Engineer: A tyrosine sits in a short helix near the N-terminus of our target, large ribosomal subunit protein uL23 from the DPANN archaea. We approach it with an antibody Fv.

Target sequence: MEPYKVIKNPLSTEKAVRLMESENKLLFVVDQKAGKVEVKEAIEKLFSVKVVKVNILNDVKGRKKAYVKLSHETPAIDVATELGLM

Starting Fv: VH: EVQLVESGGGVVQPGRSLRLSCAASGFRFSLFAMHWVRQAPGKGLEWVAVILGGGTDTYYADSVKGRFTISRDNSKSTLYLQMNNLRAEDTAVYYCARDNGSLSSSGHFFGFVLDYWGQGTLVTVSS VL: QSVLTQPPSVSAAPGQKVTISCSGSSSNIGANVVSWYQQLPGTAPKLLIYDNSKRASGIPDRFSGSKSGTSATLGITGLQTGDEADYYCGTWDDSRLQAVFGGGTKLTVL

Here is the predicted structure of the unmutated complex.
Amino acid sequence: MEPYKVIKNPLSTEKAVRLMESENKLLFVVDQKAGKVEVKEAIEKLFSVKVVKVNILNDVKGRKKAYVKLSHETPAIDVATELGLM
Amino acid sequence: EVQLVESGGGVVQPGRSLRLSCAASGFRFSLFAMHWVRQAPGKGLEWVAVILGGGTDTYYADSVKGRFTISRDNSKSTLYLQMNNLRAEDTAVYYCARDNGSLSSSGHFFGFVLDYWGQGTLVTVSS
Amino acid sequence: QSVLTQPPSVSAAPGQKVTISCSGSSSNIGANVVSWYQQLPGTAPKLLIYDNSKRASGIPDRFSGSKSGTSATLGITGLQTGDEADYYCGTWDDSRLQAVFGGGTKLTVL
């Protein structure tokens, strides 16, 4: 699956910003068929960043969300700022 | 300030090769997909190729597949286009452009948003 | 032949309104967002509209965009002579795995 089809859109809600600051995580909506491995690979292909961990959660509206923890060398806040999410 | 500066254009004979460079500054280069777009004299824009931020995923227009190779060196913030077996139809101004697909609210992260462009470099393929 | 179809030219008087159409298919405009680019004579293109209808930074609200089905439209009101340019629509095509542009539309302000 193409990296851009795995990762649908970033989220910059109040919760997403809190996770950037406190846990060095970015939050994305991802394809329904995507697992942790596919999400990690896709993010690393899209952005040239190191992903330490991915957790996946389906919300009540049927969206699949991925919590993507970056290595400490790559602050999630800096990535979000460069991409225009902040 | 974001800047993109192309170089490497010139006059070459058909069948020869040429390598274009695009020097990027003012942004974190490795976070963005980068494109080449060309424009033949008096003609419209033609998309050529894209490379994703990680440097391993590439896509090409049919007119250049097998002849052109897009690549990047993230440590030097530089985008490249290797053009082999050049033809008269490849004569164009070649632009590099940054894609900020994160600005898109589409159901896909890849929104095709070319928010900054270079000035272009002219490639002329002539006998 | 461009994958996306635009009229080759449009014209109107200063102060008037024009629309520029961009016709595609279900694999491109129907599936993905549309962006619009302005190219003033002798210059590189610049982004006008992204995400179908959002204006790029510094673009006045006289420029608007919309999308319906497999077609997109750029609208320009209050035409000024400085708006004379070539205008291009662009999007991603899922079936080709390629970006595609329209053939361009030359706007003349008479």

Analyst: That is Tyr4. Target residues go unprefixed, while H: and L: mark the binder's heavy and light chains, each numbered sequentially. Every structure and outcome here is computed, not measured. Each step is compared with the template, the best design so far.

Engineer: Does H:p.Phe109Asp, in CDR-H3, make the binder bind better?

Analyst: No, predicted binding is far worse. H:Phe109 lies against Ile7, Lys8, Pro10, Leu46 and Phe47, with a backbone hydrogen bond to Lys8. With aspartate, no reliable binding arrangement emerges. This largely hydrophobic patch probably cannot accommodate a small, charged side chain.

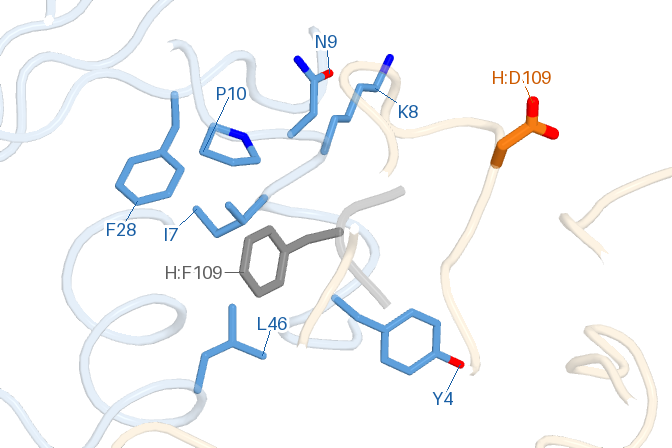
H:p.Phe109Asp overlaid on the template's pose near Ile7, Lys8, Pro10 and Leu46, with the old side chain gray, the new one orange and target residues blue. Dashes in these pictures mark polar contacts in a single prediction; the description keeps to bonds found in a majority of the models.

Engineer: How does H:p.Phe32Ser, in CDR-H1, change binding?

Analyst: It erodes predicted binding. The phenylalanine rests on Leu83, whereas serine makes no lasting contact with the target. It is probably too short and polar to cover that leucine.

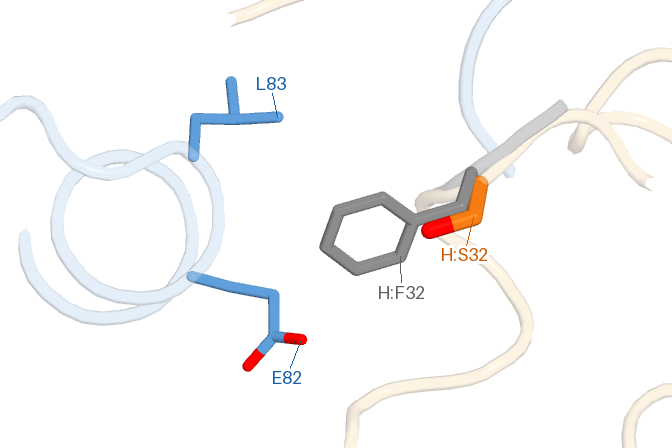
H:p.Phe32Ser beside Glu82 and Leu83.

Engineer: Is binding enhanced by H:p.Phe32Gln?

Analyst: No, it is greatly diminished in the prediction. Glutamine only grazes Glu82 and Leu83, and H:Phe109 loses contact with Ile7. Both polar replacements fall short, suggesting that Leu83 needs a hydrophobic partner.

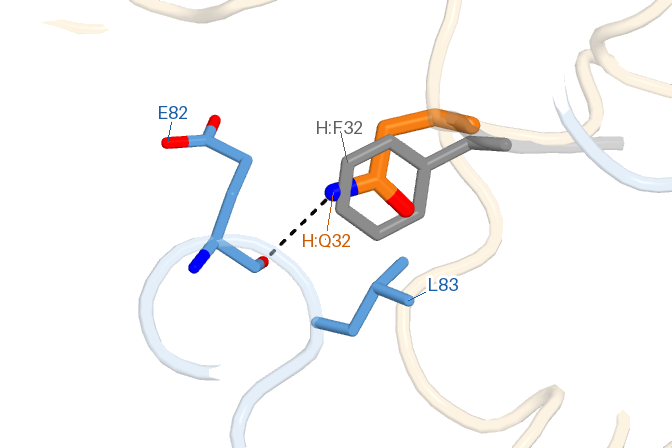
H:p.Phe32Gln with Glu82 and Leu83.

Engineer: Should H:p.Ser30Tyr be considered a gain-of-binding variant?

Analyst: No, it is predicted to be neutral. This CDR-H1 serine skims Leu46, Phe47 and Ser48. Tyrosine settles against Ser48 and Val49, and H:Arg28 gains a salt bridge to Asp78. The added contacts bring no clear benefit, so the template keeps serine.

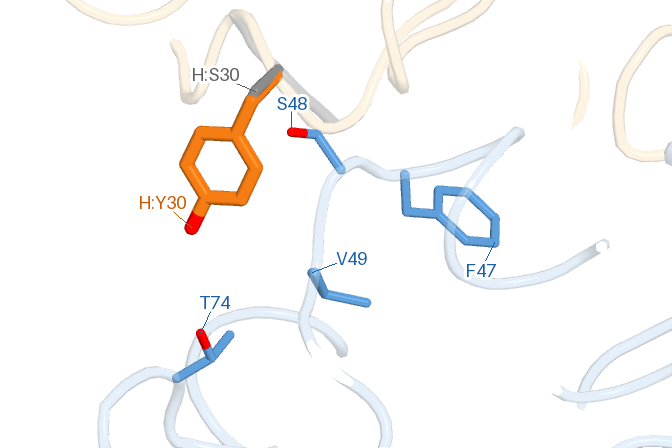
H:p.Ser30Tyr near Phe47, Ser48, Val49 and Thr74.

Engineer: Does L:p.Asn32Tyr, in CDR-L1, strengthen the hold on the target?

Analyst: Yes, it strengthens predicted binding and enters the template. Asparagine makes no consistent contact, while the tyrosine just brushes Tyr4, and H:Phe109 stops packing against Lys8. The larger ring may help enclose Tyr4, but such a faint touch hardly explains the gain.

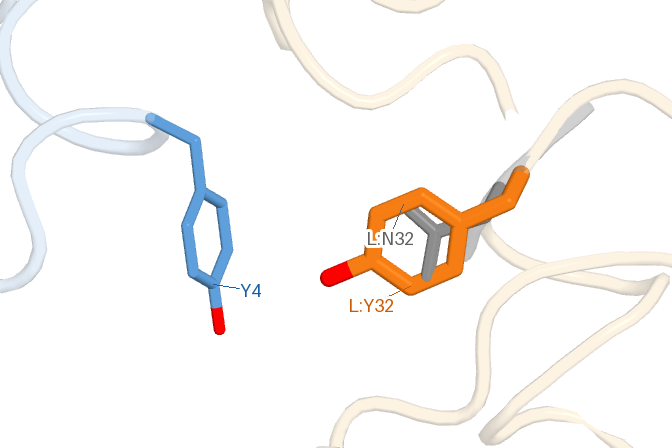
L:p.Asn32Tyr next to Tyr4.

Engineer: Does H:p.Asp57Leu, in CDR-H2, make it bind better?

Analyst: No, it is predicted to bind worse. Aspartate lies against Lys45, whereas leucine contacts Pro3. H:Leu52 shifts from Pro3 to Leu46, and H:Tyr59 comes away from Tyr4. New hydrogen bonds from H:Ser30 to Ser48 and L:Asp94 to Tyr4 do not compensate. A negative charge probably suits the position beside Lys45.

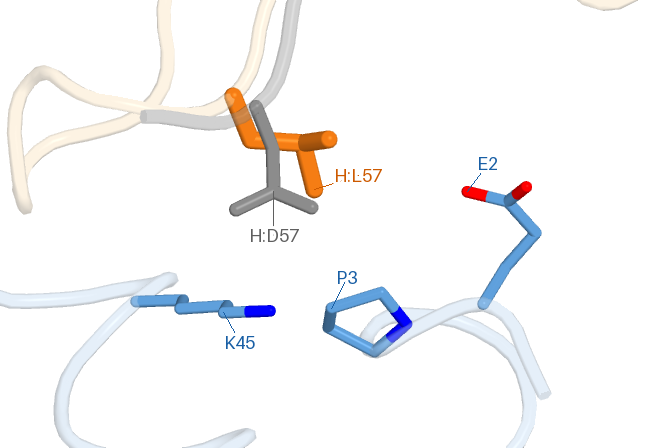
H:p.Asp57Leu among Glu2, Pro3 and Lys45.

Engineer: What does H:p.Phe109Tyr do to binding?

Analyst: It boosts predicted binding and is carried forward. In the template, phenylalanine contacts Pro10, Leu46 and Phe47. Tyrosine keeps Leu46 and Phe47, gives up Pro10, and forms the backbone hydrogen bond to Lys8 seen in the starting design. Unlike aspartate, it preserves the aromatic ring, though no contact points to a role for its hydroxyl.

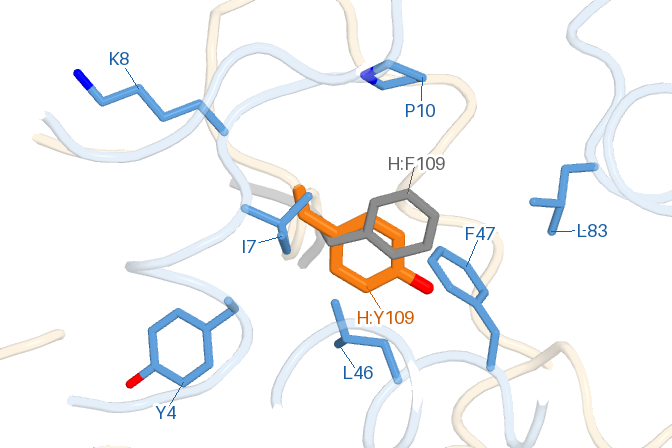
H:p.Phe109Tyr with Tyr4, Ile7, Lys8, Pro10, Leu46 and Phe47.

Engineer: Is binding enhanced by H:p.Leu31Thr, in CDR-H1?

Analyst: No, the prediction has it diminished. Leucine spans Phe47, Val79 and Glu82, but threonine contacts only Leu83. H:Arg28 gains hydrogen bonds to the backbone of Phe47 and Ser48, and H:Tyr109 packs against Lys8. These apparently cannot replace leucine's hydrophobic fit between the helices.

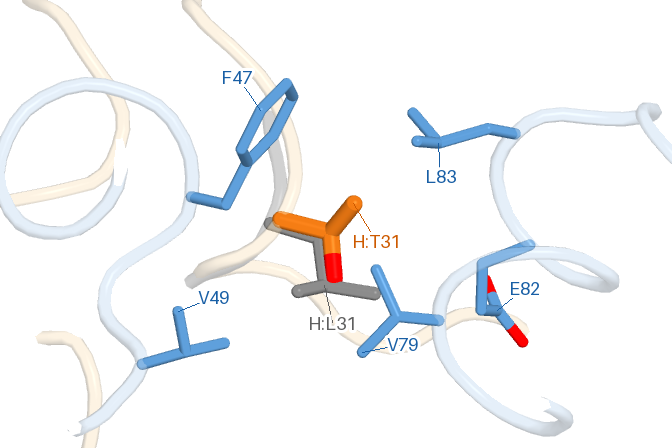
H:p.Leu31Thr near Phe47, Val79, Glu82 and Leu83.

Engineer: Does L:p.Asp94Pro, in CDR-L3, count as a gain-of-binding variant?

Analyst: No, it is predicted to lose binding heavily. In the template, aspartate forms a salt bridge with Lys5. Proline only skirts Tyr4 and Lys5, although H:Tyr109 gains contact with Ile7. Losing the charge pair is a likely cause, and proline may also constrain the loop.

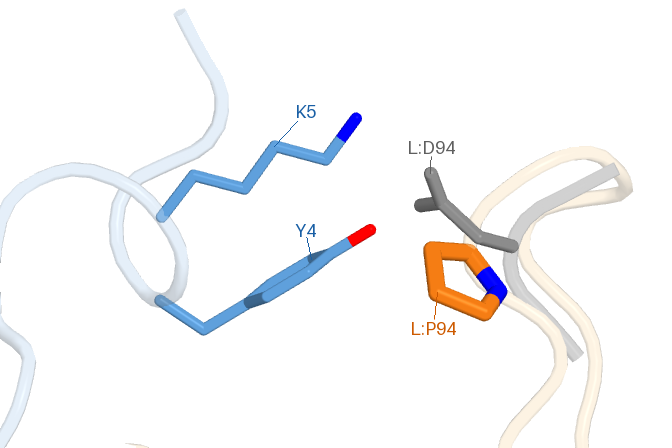
L:p.Asp94Pro beside Tyr4 and Lys5.

Engineer: Does H:p.Gly54Ser, in CDR-H2, strengthen the hold?

Analyst: Yes, modelled binding strengthens, and serine joins the template. It retains glycine's backbone hydrogen bond to Lys45, adds a side-chain bond to that residue's backbone, and nestles against Lys45 and Ser48. H:Gly53 also bonds to the Lys45 backbone, and H:Leu52 contacts Leu46. A small hydroxyl seems well suited to the exposed carbonyls at this helix end.

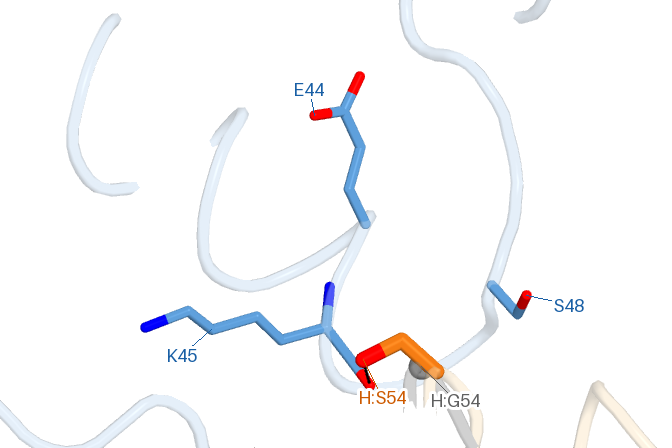
H:p.Gly54Ser with Glu44, Lys45 and Ser48.

Engineer: Does H:p.Leu31Trp make it bind better?

Analyst: No, computed binding is worse. Tryptophan keeps Val79 and Glu82 but trades Phe47 for Asp78. H:Phe32 gains contact with Glu82, while H:Tyr109 and L:Asp94 both let go of Tyr4. Threonine and tryptophan each miss Phe47, suggesting that leucine's size and shape fit this spot.

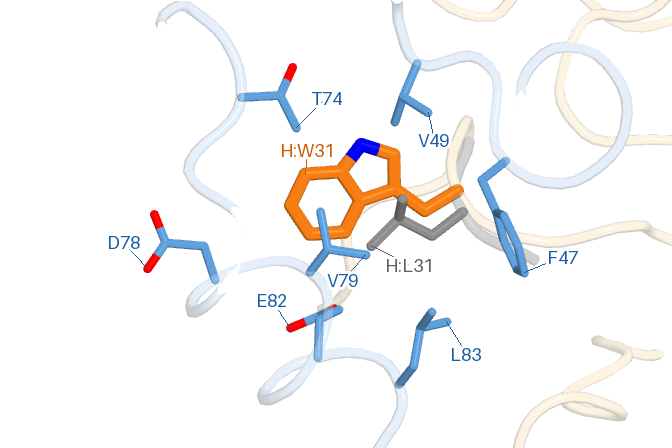
H:p.Leu31Trp among Phe47, Asp78, Val79 and Glu82.

Engineer: How does H:p.Arg28Leu, in CDR-H1, change binding?

Analyst: It sharply erodes predicted binding. Arginine lies against Glu82 and hydrogen-bonds to it through its own backbone. The leucine variant has no dependable docked position. Leucine could make that backbone bond too, so the cause may be the loss of a long, positive side chain near acidic residues.

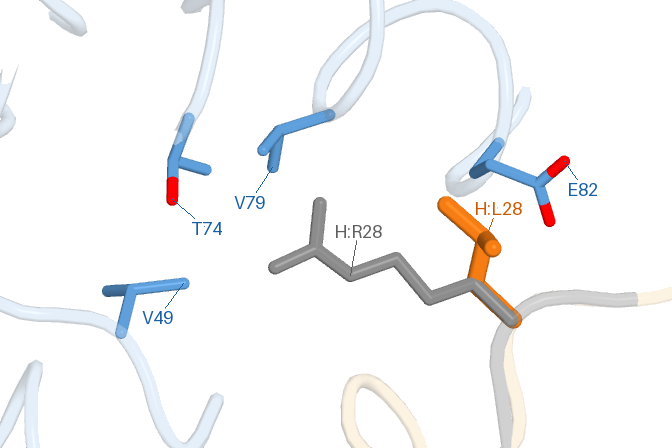
H:p.Arg28Leu overlaid on the template's pose near Val49, Thr74, Val79 and Glu82.

Engineer: Is binding enhanced by the reversion H:p.Tyr109Phe?

Analyst: No, it is essentially unaltered in the prediction, so tyrosine stays. Both residues bond to the backbone of Ile7 and Lys8 and contact Ile7, Leu46 and Phe47. Phenylalanine trades Tyr4 for Lys8 and Pro10, and L:Asp94 loses its hydrogen bond to Tyr4. Tyrosine's earlier advantage does not recur in this template, so the ring probably matters more than the hydroxyl.

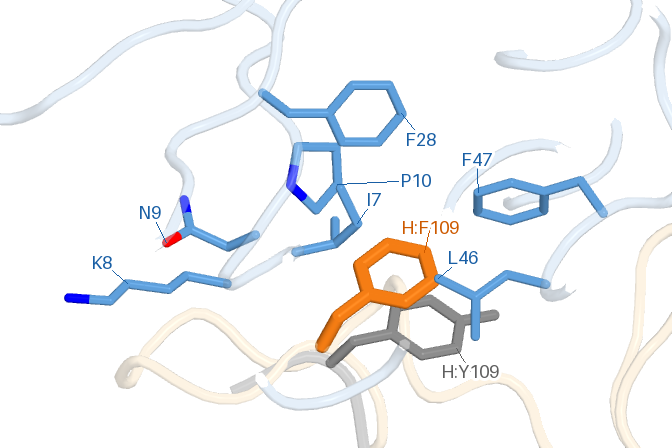
H:p.Tyr109Phe with Ile7, Lys8, Pro10, Leu46 and Phe47.

Engineer: Should H:p.Phe110Glu, in CDR-H3, be considered a gain-of-binding variant?

Analyst: No, the predicted loss is large. Phenylalanine sits against Tyr4, whereas glutamate merely grazes Lys8 and Asn9. H:Tyr109 loses Leu46 and its backbone bond to Ile7, and H:Ser102 stops packing against Leu83, though H:Phe32 gains Glu82. Replacing the ring with a charge seems to unsettle much of the loop.

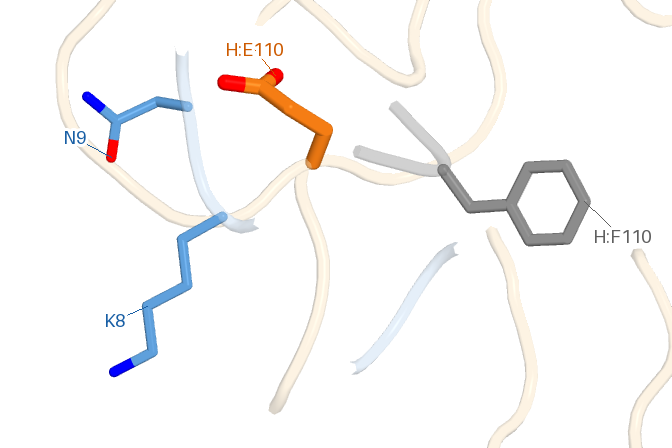
H:p.Phe110Glu near Lys8 and Asn9, with the template overlaid on the variant's pose.

Engineer: Does L:p.Asp94Trp strengthen the hold?

Analyst: No, predicted binding gets weaker. Aspartate offers a hydrogen bond to Tyr4 and a salt bridge to Lys5, while tryptophan simply leans on Lys5. H:Tyr59 also loses Glu2. H:Leu52 and H:Phe32 gain packing, and H:Asp57 no longer sits near the like-charged Glu2, but that is not enough. As with proline, the missing charge pair is a plausible cause.

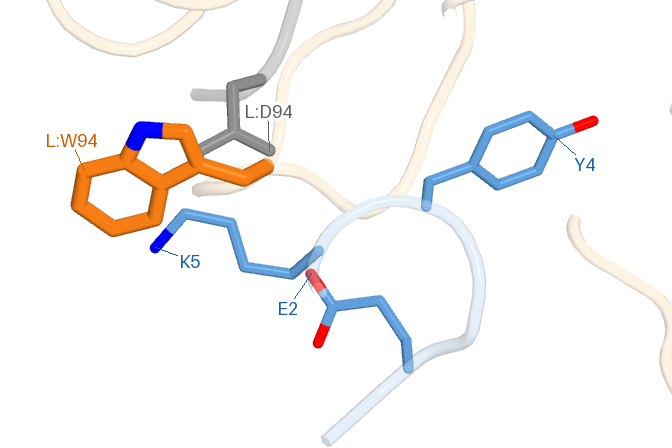
L:p.Asp94Trp with Glu2, Tyr4 and Lys5.

Engineer: Which design comes out best overall?

Analyst: The one carrying L:p.Asn32Tyr, H:p.Phe109Tyr and H:p.Gly54Ser. It is predicted to bind far better than the start, with a confidently modelled interface.

Final Fv: VH: EVQLVESGGGVVQPGRSLRLSCAASGFRFSLFAMHWVRQAPGKGLEWVAVILGSGTDTYYADSVKGRFTISRDNSKSTLYLQMNNLRAEDTAVYYCARDNGSLSSSGHYFGFVLDYWGQGTLVTVSS VL: QSVLTQPPSVSAAPGQKVTISCSGSSSNIGAYVVSWYQQLPGTAPKLLIYDNSKRASGIPDRFSGSKSGTSATLGITGLQTGDEADYYCGTWDDSRLQAVFGGGTKLTVL

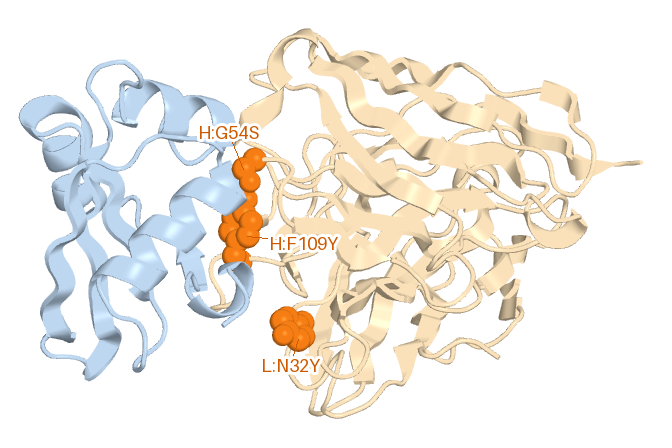
The whole final complex, with the target pale blue, the binder pale orange and side chains that differ from the start as orange spheres.

Engineer: So what does this target want from a binder?

Analyst: The predictions favor an aromatic ring, tyrosine or phenylalanine, at H:109 against Ile7, Leu46 and Phe47. They favor aromatics around Tyr4 too: H:Phe110, H:Tyr59, L:Trp92 and, more loosely, L:Tyr32. Near the target's C-terminus, they favor H:Leu31 between Phe47 and Val79, and H:Phe32 over Leu83.

Among polar contacts, they favor H:Ser54 bonding to the Lys45 backbone, H:Asp57 beside the Lys45 side chain, L:Asp94 paired with Lys5, and H:Arg28 by Glu82.

They argue against acidic residues at H:109 or H:110, polar ones at H:32, a much smaller or larger side chain at H:31, and nonpolar replacements for those charged residues.